A binder for this site on a type II toxin-antitoxin system VapC family toxin had to cover exposed hydrophobic side chains while accommodating the charges around them. A helix bearing valine, alanine and leucine lay near two aromatic rings, with arginines at one end of the patch and carboxylates at the other. Nothing was tested at the bench, and all structures and binding effects here were model predictions.

Target sequence: MKRSAYLETTIIGYLAMRNSRDVRVAANQLSTREWWDDHRPDFDIFVSQFVLDECDQGDPTAADERRIYLKNIPVLDMNQAVEQLADAISMELQIPPKARIDAFHISMAAVHGVQFLLTWNCKHIANPEHRPRIERACRDRGIEPPLICTPFDMLEI

Starting binder: MTTREEFEEVEARLLQVPPERRALIRAFMEALEREVASRPFGELLDGENSEAQAARFEGITEAERQLLAAYLVLLRRLVRERRRRARR

Computed backbone of the complex, before any changes:
């Protein structure tokens, strides 16, 4: 049985991104590319409409590049359980309204039983200070939290 | 490819950098070493202040940037390995 992974928006962004002058971003791109090329086939991968919508923003040429990577990736459905858990996570973490979508990424993976959530969003999603609170919000509702990882983390599993 | 083999490849690529630029690229490598050593796990991957970070490396070639990025990935792997050994 293949393990499952939800690809948060930043994963797609780093796959499609060109011309980064920030060496740290370039290093993240290298790790993301390695996971995508060498390890992705071992996973069933998923996105959500939130990922699709975020990938459509900004420069149209860049959006077209991101869309290429999204082709044929199954899209998880929004439902009431996702909304309720996202609200709980947002409150628990005190996420500002402009970053509320980050809670939806976590909730989508959790409610649909996806084992891994891949992201480079270390401020809100892959933040070690948030992990116990995210886990508590999920488990209080009988939901097993996803293992939140960067592609760099995933190269070791 | 092993981490040692990848490190040797980075060093070989550094020798392909024009000699007058090698000291500059080595200085960037040393700065990355200090940065990785001082940052907590997880925060190394924070994209904050990307514009200022891009300015740090202004004037290098794409090949030099890719060399530095590859070096940074190797540094991150070495820190992870050291942390794993320290936990045992």
């Amino acid at each position: 049985m293949k393990r499952s992974a939800y690809l948060e928006t930043t994963i797609i962004g780093y796959l499609a991104m060109r011309n980064s002058r920030d060496v740290r971003v370039a290093a993240n791109q290298l790790s993301t590319r390695e996971w995508w090329d060498d390890h992705r086939p071992d996973f069933d991968i998923f996105v959500s409409q939130f990922v699709l919508d975020e990938c459509d923003q900004g420069d149209p040429t860049a959006a077209d590049e991101r869309r290429i990577y999204l082709k044929n990736i199954p899209v998880l459905d929004m439902n009431q359980a996702v909304e309720q858990l996202a609200d709980a996570i947002s409150m628990e973490l005190q996420i500002p309204p402009k970053a509320r979508i980050d809670a939806f990424h976590i909730s989508m993976a959790a409610v649909h039983g996806v084992q891994f959530l891949l992201t480079w969003n270390c401020k809100h999603i892959a933040n070690p200070e948030h992990r116990p609170r995210i886990e508590r919000a999920c488990r209080d509702r009988g939901i097993e939290p996803p293992l939140i990882c960067t592609p760099f983390d995933m190269l070791e599993i | 490819m092993t981490t040692r083999e990848e490190f040797e490849e980075v060093e070989a690529r550094l020798l392909q950098v024009p000699p007058e630029r090698r000291a500059l690229i080595r200085a960037f490598m040393e700065a990355l070493e200090r940065e990785v050593a001082s940052r907590p796990f997880g925060e190394l991957l924070d994209g904050e202040n990307s514009e200022a970070q891009a300015a740090r490396f202004e004037g290098i070639t794409e090949a030099e940037r890719q060399l530095l990025a590859a070096y940074l990935v190797l540094l991150r792997r070495l820190v992870r390995e050291r942390r794993r050994r320290a936990r045992r």

Initially, the binder's helix 5 laid L68, A69, L72 and V73 along target V23, R24, A26, A27 and L30, then brought R76, R77 and R80 against target F152. Its helix 4 met target R21, V23 and R24, and L45 in helix 3 rested on target W120. Each mutant of the binder was built on, and compared with, the best design so far, called the incumbent.

R80E was computed to be strongly unfavorable. In helix 5, the arginine had lain against target F152, hydrogen-bonded to its backbone and paired with target E156. Glutamate could not donate that bond and would face a like charge, which probably explained why the mutant could not be placed reliably.

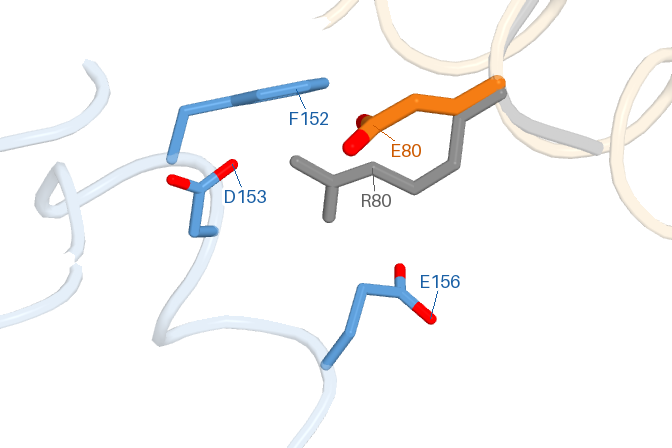
R80E laid onto the earlier design's pose near target F152, D153 and E156, with the old side chain gray, the new one orange and target residues blue. Each close-up shows one of several predicted models, with close polar atoms joined by dashes; the discussion ignores those that don't recur across predictions.

F41Y/F57I was predicted to bind much worse. In helix 3, position 41 went from grazing target D153 to resting against target F152. In helix 4, isoleucine kept little of the phenylalanine's contact with target V23. Lost hydrophobic cover was a plausible cause, though the substitutions were not separated.

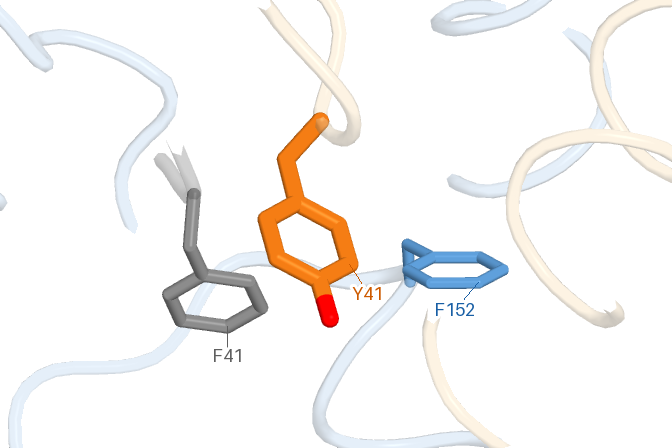
F41Y beside target F152, with the old binder laid onto the new pose.

E48L/R80H underperformed badly in silico. Loop residue E48 had only brushed target R24, while histidine at 80 lacked the reach and dependable charge that arginine had offered target F152 and E156. No credible binding mode emerged. This fitted a need for R80, but removing an acid near target R24 could also have mattered.

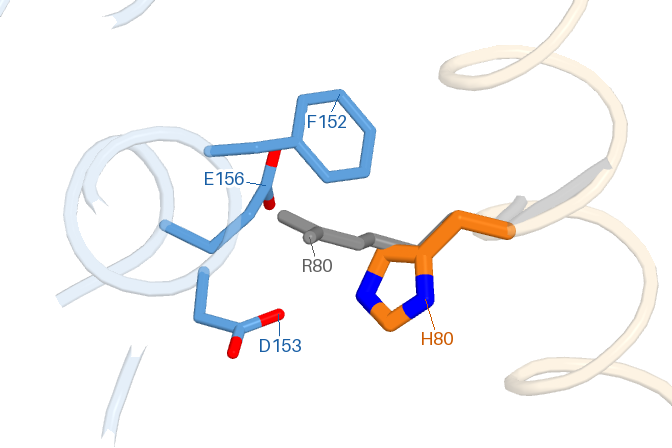
R80H laid onto the earlier design's pose near target F152, D153 and E156.

With A54E/V73I, predicted affinity decreased. Isoleucine in helix 5 retained the valine's contacts with target A27 and L30. Position 54 in helix 4 shifted from target R21 to D22, putting two acids together, a possible source of the penalty. Binder E35 gained a salt bridge to target R24, while binder Q53 lost touch with that arginine.

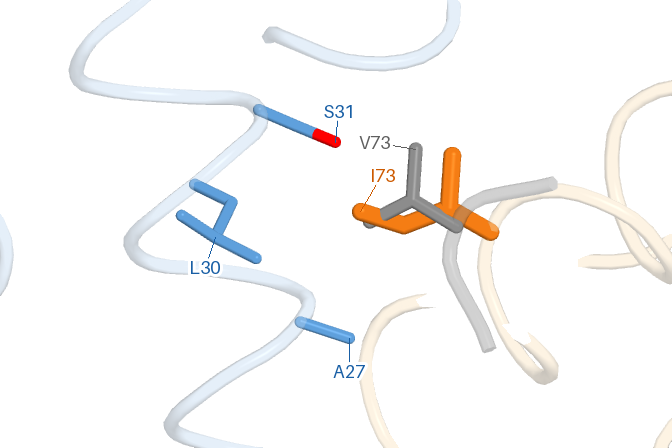
V73I with target A27, L30 and S31.

G47Q/R77E left predicted affinity about unchanged. Loop position 47 stayed clear of the target, and glutamate at 77 leaned on target F152 as arginine had, suggesting that this helix 5 contact relied on the side chain's carbons more than its charge. New hydrogen bonds, from binder S50 to target D22 and binder E62 to target N19, brought no net gain. The starting design remained the incumbent.

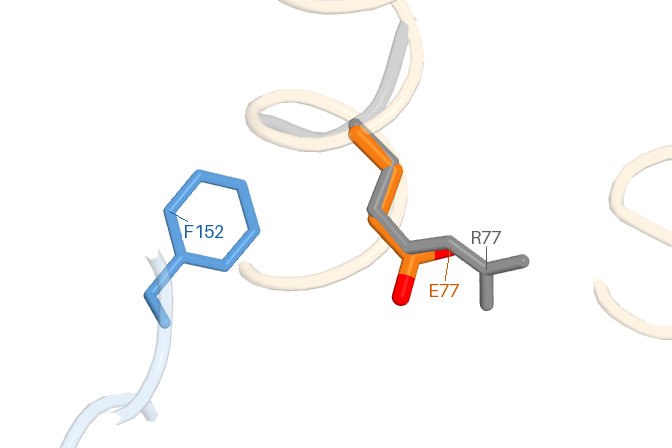
R77E beside target F152.

F57L/R65Y was computed to be highly unfavorable. Tyrosine in helix 5 kept the arginine's contact with target R21, hydrogen-bonded to its backbone and reached target V23. Leucine at 57, however, only skimmed those residues, and binder Q53 left target R24. Although binder L32 and E62 also picked up contacts, the additions apparently could not replace the ring at 57.

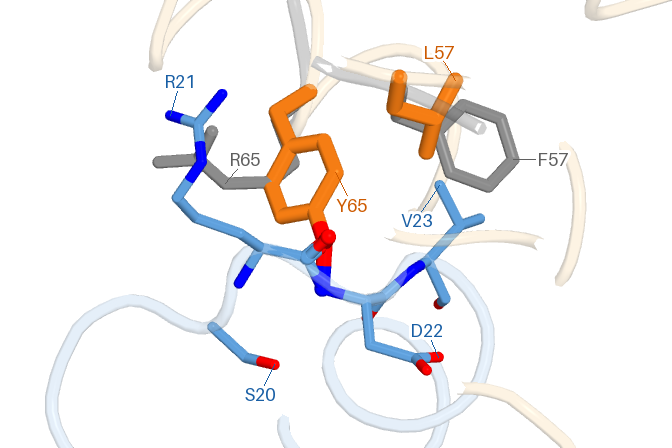
R65Y and F57L with target S20, R21, D22 and V23.

For A54V, predicted affinity decreased sharply. The alanine had sat against target R21, and with valine the complex had no trustworthy arrangement. Helix 4 probably approached too closely here for a branched side chain, consistent with the earlier setback involving glutamate.

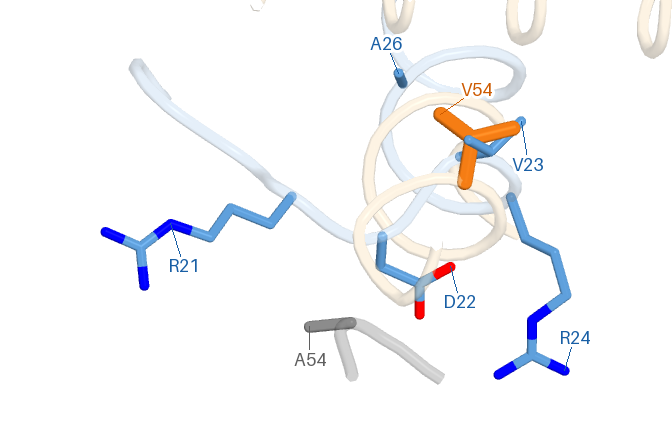
A54V laid onto the earlier design's pose among target R21, D22, V23, R24 and A26.

Q53I was predicted to bind far worse. This helix 4 glutamine had lain along target R24, whereas isoleucine made only glancing contact with target D22 and R24. A flexible polar side chain seemed better suited to that charged pair than a branched hydrocarbon.

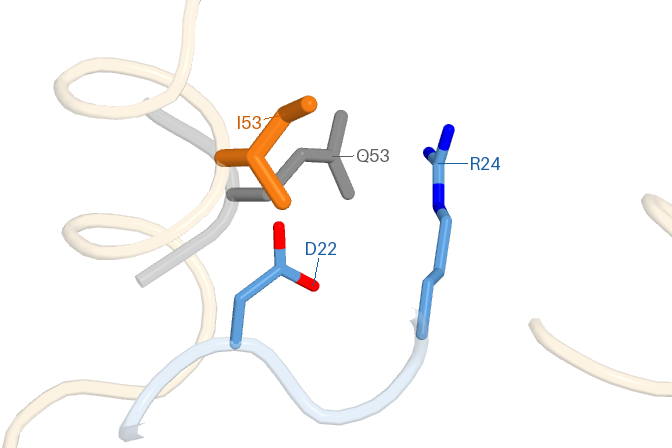
Q53I with target D22 and R24.

E6R outperformed the incumbent in silico and replaced it. The helix 1 glutamate had made no lasting contact, but arginine formed a salt bridge with target E34, plausibly turning repulsion into attraction at the rim. The backbone of binder M1 also bonded to target E34, and binder L32 and L44 met target V23 and W120, respectively.

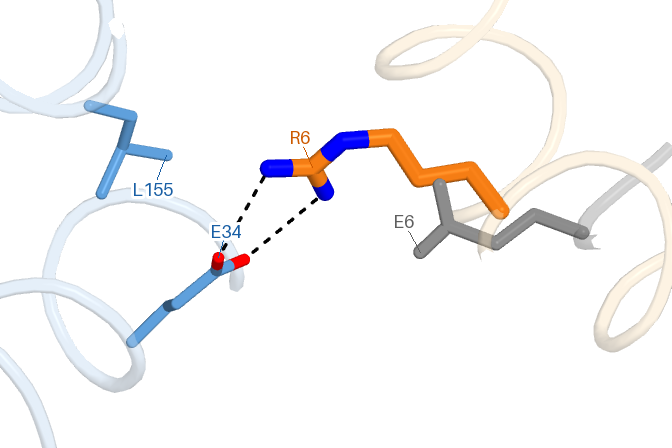
E6R with target E34 and L155.

G42R/F57Y was computed to be favorable and was carried forward alongside E6R. Where glycine had offered the target nothing, arginine reached from helix 3 to pair with target E129, while tyrosine preserved the ring against target V23. Binder L45 gained target F152, although binder M1, L44 and E62 gave up contacts. The new charge pair was an attractive explanation, but neither substitution was tried alone.

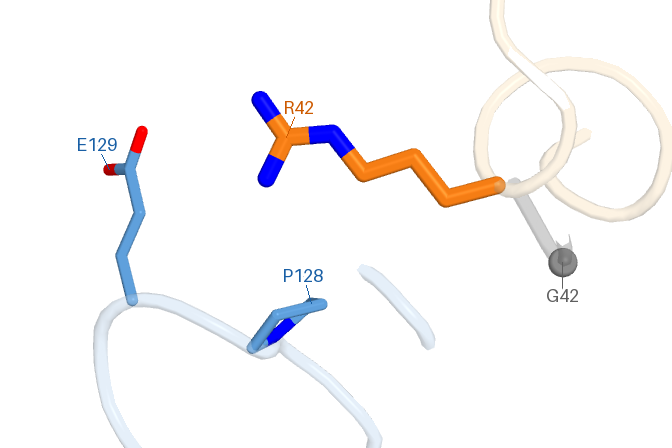
G42R with target P128 and E129.

Y57I/V73L underperformed by a wide margin in silico. Isoleucine again scarcely reached target V23, and leucine at 73 moved off target A27 toward L30, S31 and F152. Binder R77 gained a salt bridge to target E34, but binder A54 lost target R21 and binder E48 lost its backbone bond to target R24. Either substitution could have unsettled the fit.

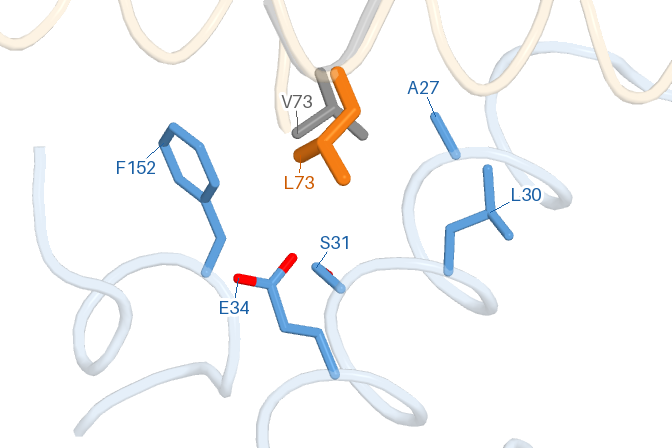
V73L among target A27, L30, S31, E34 and F152.

Y57F/I60F was predicted to bind about as well as the incumbent and was not retained. Phenylalanine covered target V23 as tyrosine had, and loop position 60 stayed out of the interface. The hydroxyl at 57 therefore appeared dispensable.

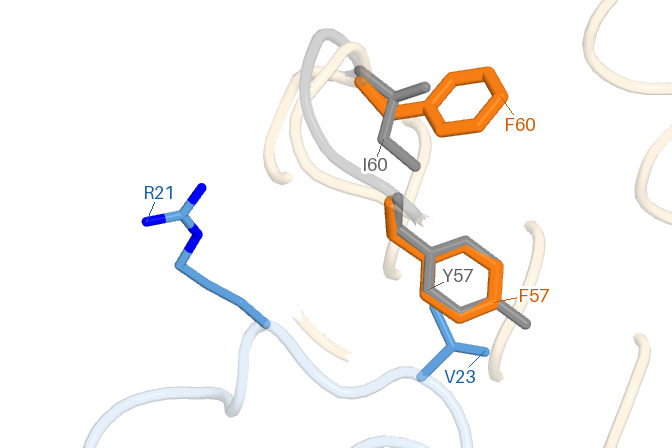
Y57F and I60F, shown with target R21 and V23.

F41Y on its own was computed to be neutral, so the incumbent stood. By now F41 rested on target F152, and tyrosine loosened that contact without evident cost. This pointed to F57I as the liability in the earlier F41Y/F57I mutant, although the background had since changed.

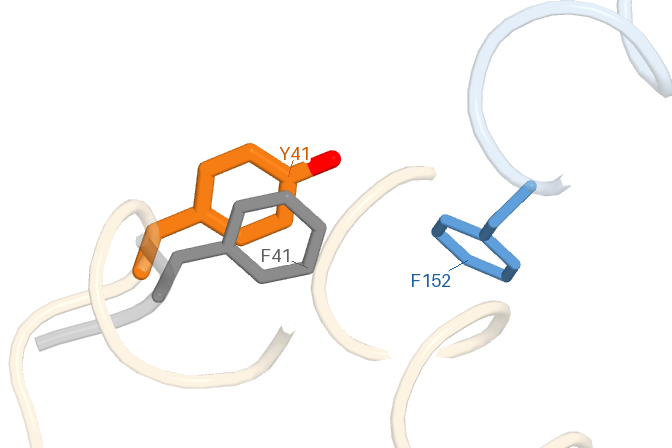
F41Y beside target F152.

With Y57K/R65K, predicted affinity decreased steeply. Lysine at 57 abandoned target V23, and lysine at 65 exchanged contact with target R21 for a hydrogen bond to the backbone of target S20. Binder Q53, A54 and E62 also lost their partners, suggesting that this whole edge loosened. Once more, a large loss accompanied removal of the aromatic ring.

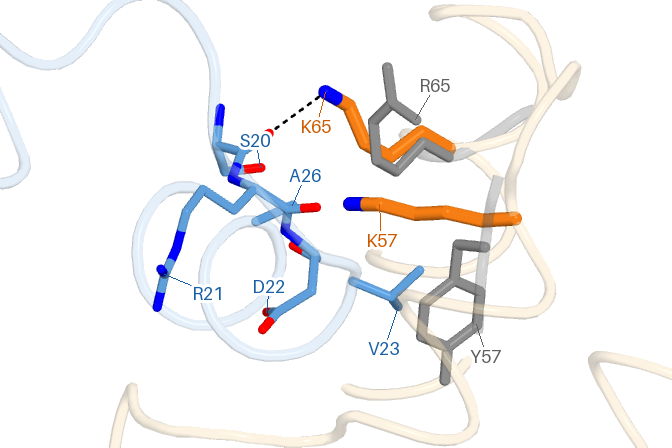
R65K and Y57K with target S20, R21, D22, V23 and A26.

A69K/R76K was predicted to bind much worse. In helix 5, A69 had nestled against target A26, A27 and L30, while R76 had hydrogen-bonded to target N28 and touched F152. The mutant gave no dependable pose. Forcing a long, charged side chain into the alanine's tight nonpolar space was the likelier cause, though this was not isolated.

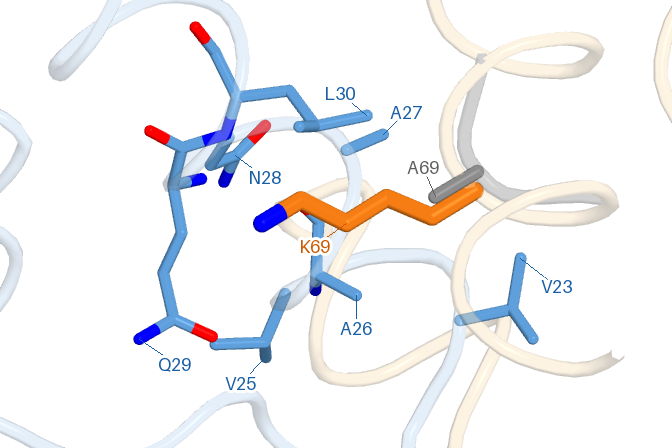
A69K laid onto the earlier design's pose near target V23, A26, A27 and L30.

R84K made no appreciable difference to predicted affinity and was not adopted. Lysine kept the salt bridge from the end of helix 5 to target E156, so either cation seemed adequate.

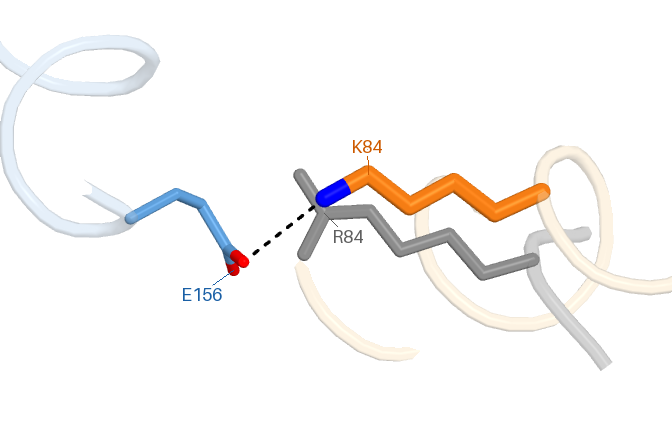
R84K beside target E156.

I60T/R76M outperformed the incumbent in silico and took its place. Threonine at 60, like isoleucine, stayed away from the target. Methionine gave up the arginine's hydrogen bond to target N28 but remained against target F152, where an uncharged side chain may have been cheaper to bury. Elsewhere, binder R42 bonded to the backbone of target C122, binder A54 met target D22, and binder R77 reached target L155. Credit could not be assigned to either substitution alone.

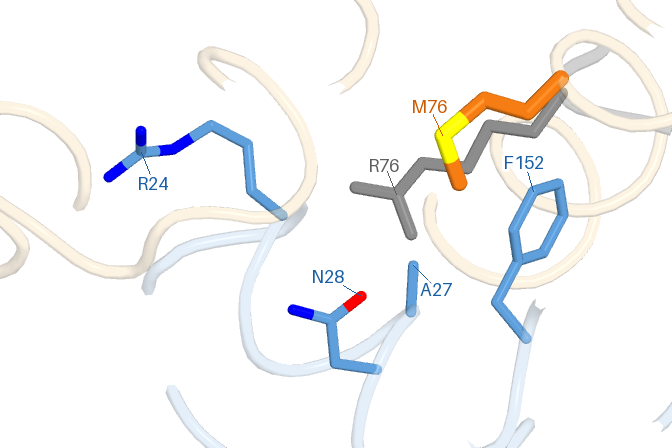
R76M with target R24, A27, N28 and F152.

The best design overall thus carried E6R/G42R/F57Y/I60T/R76M. It was predicted to bind far better than the starting binder, with a confidently modelled interface.

Final binder: MTTRERFEEVEARLLQVPPERRALIRAFMEALEREVASRPFRELLDGENSEAQAARYEGTTEAERQLLAAYLVLLMRLVRERRRRARR

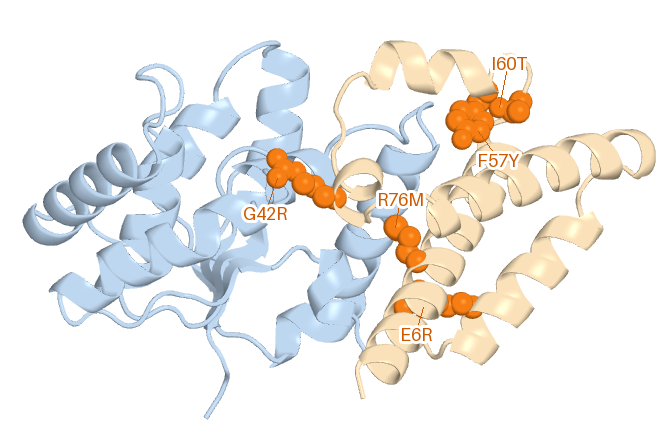
The whole final complex, with the target pale blue, the binder pale orange and side chains that differ from the start as orange spheres.

Taken together, the predictions favored a close nonpolar fit along the target's V23 to A27 stretch, made by binder L68, A69, L72 and V73 and an aromatic ring at 57. Phenylalanine or tyrosine served there, whereas every mutant with isoleucine, leucine or lysine at 57 fared much worse, always alongside a second substitution. Against target R21, D22 and R24, the preferred binder residues were a small alanine at 54 and a polar glutamine at 53. Target F152 was best surrounded by binder F41, L45, M76, R77 and R80, with some latitude at 41 and 77 and arginine preferred at 80 for its reach and backbone hydrogen bond.

At the rim, the predictions favored binder cations: arginine at 6 for target E34, and arginine or lysine at 84 for target E156. Arginine at 42 also belonged to the best design, where it hydrogen-bonded to target N127 and the C122 backbone in place of its earlier pairing with E129. The changes to avoid were an acid at 80, a branched hydrocarbon at 53, added bulk at 54 and probably 69, and loss of the ring at 57. Replacing R65 or V73 never appeared in an improved mutant, and extra contacts elsewhere did not rescue predicted binding when the cover over target V23 was lost.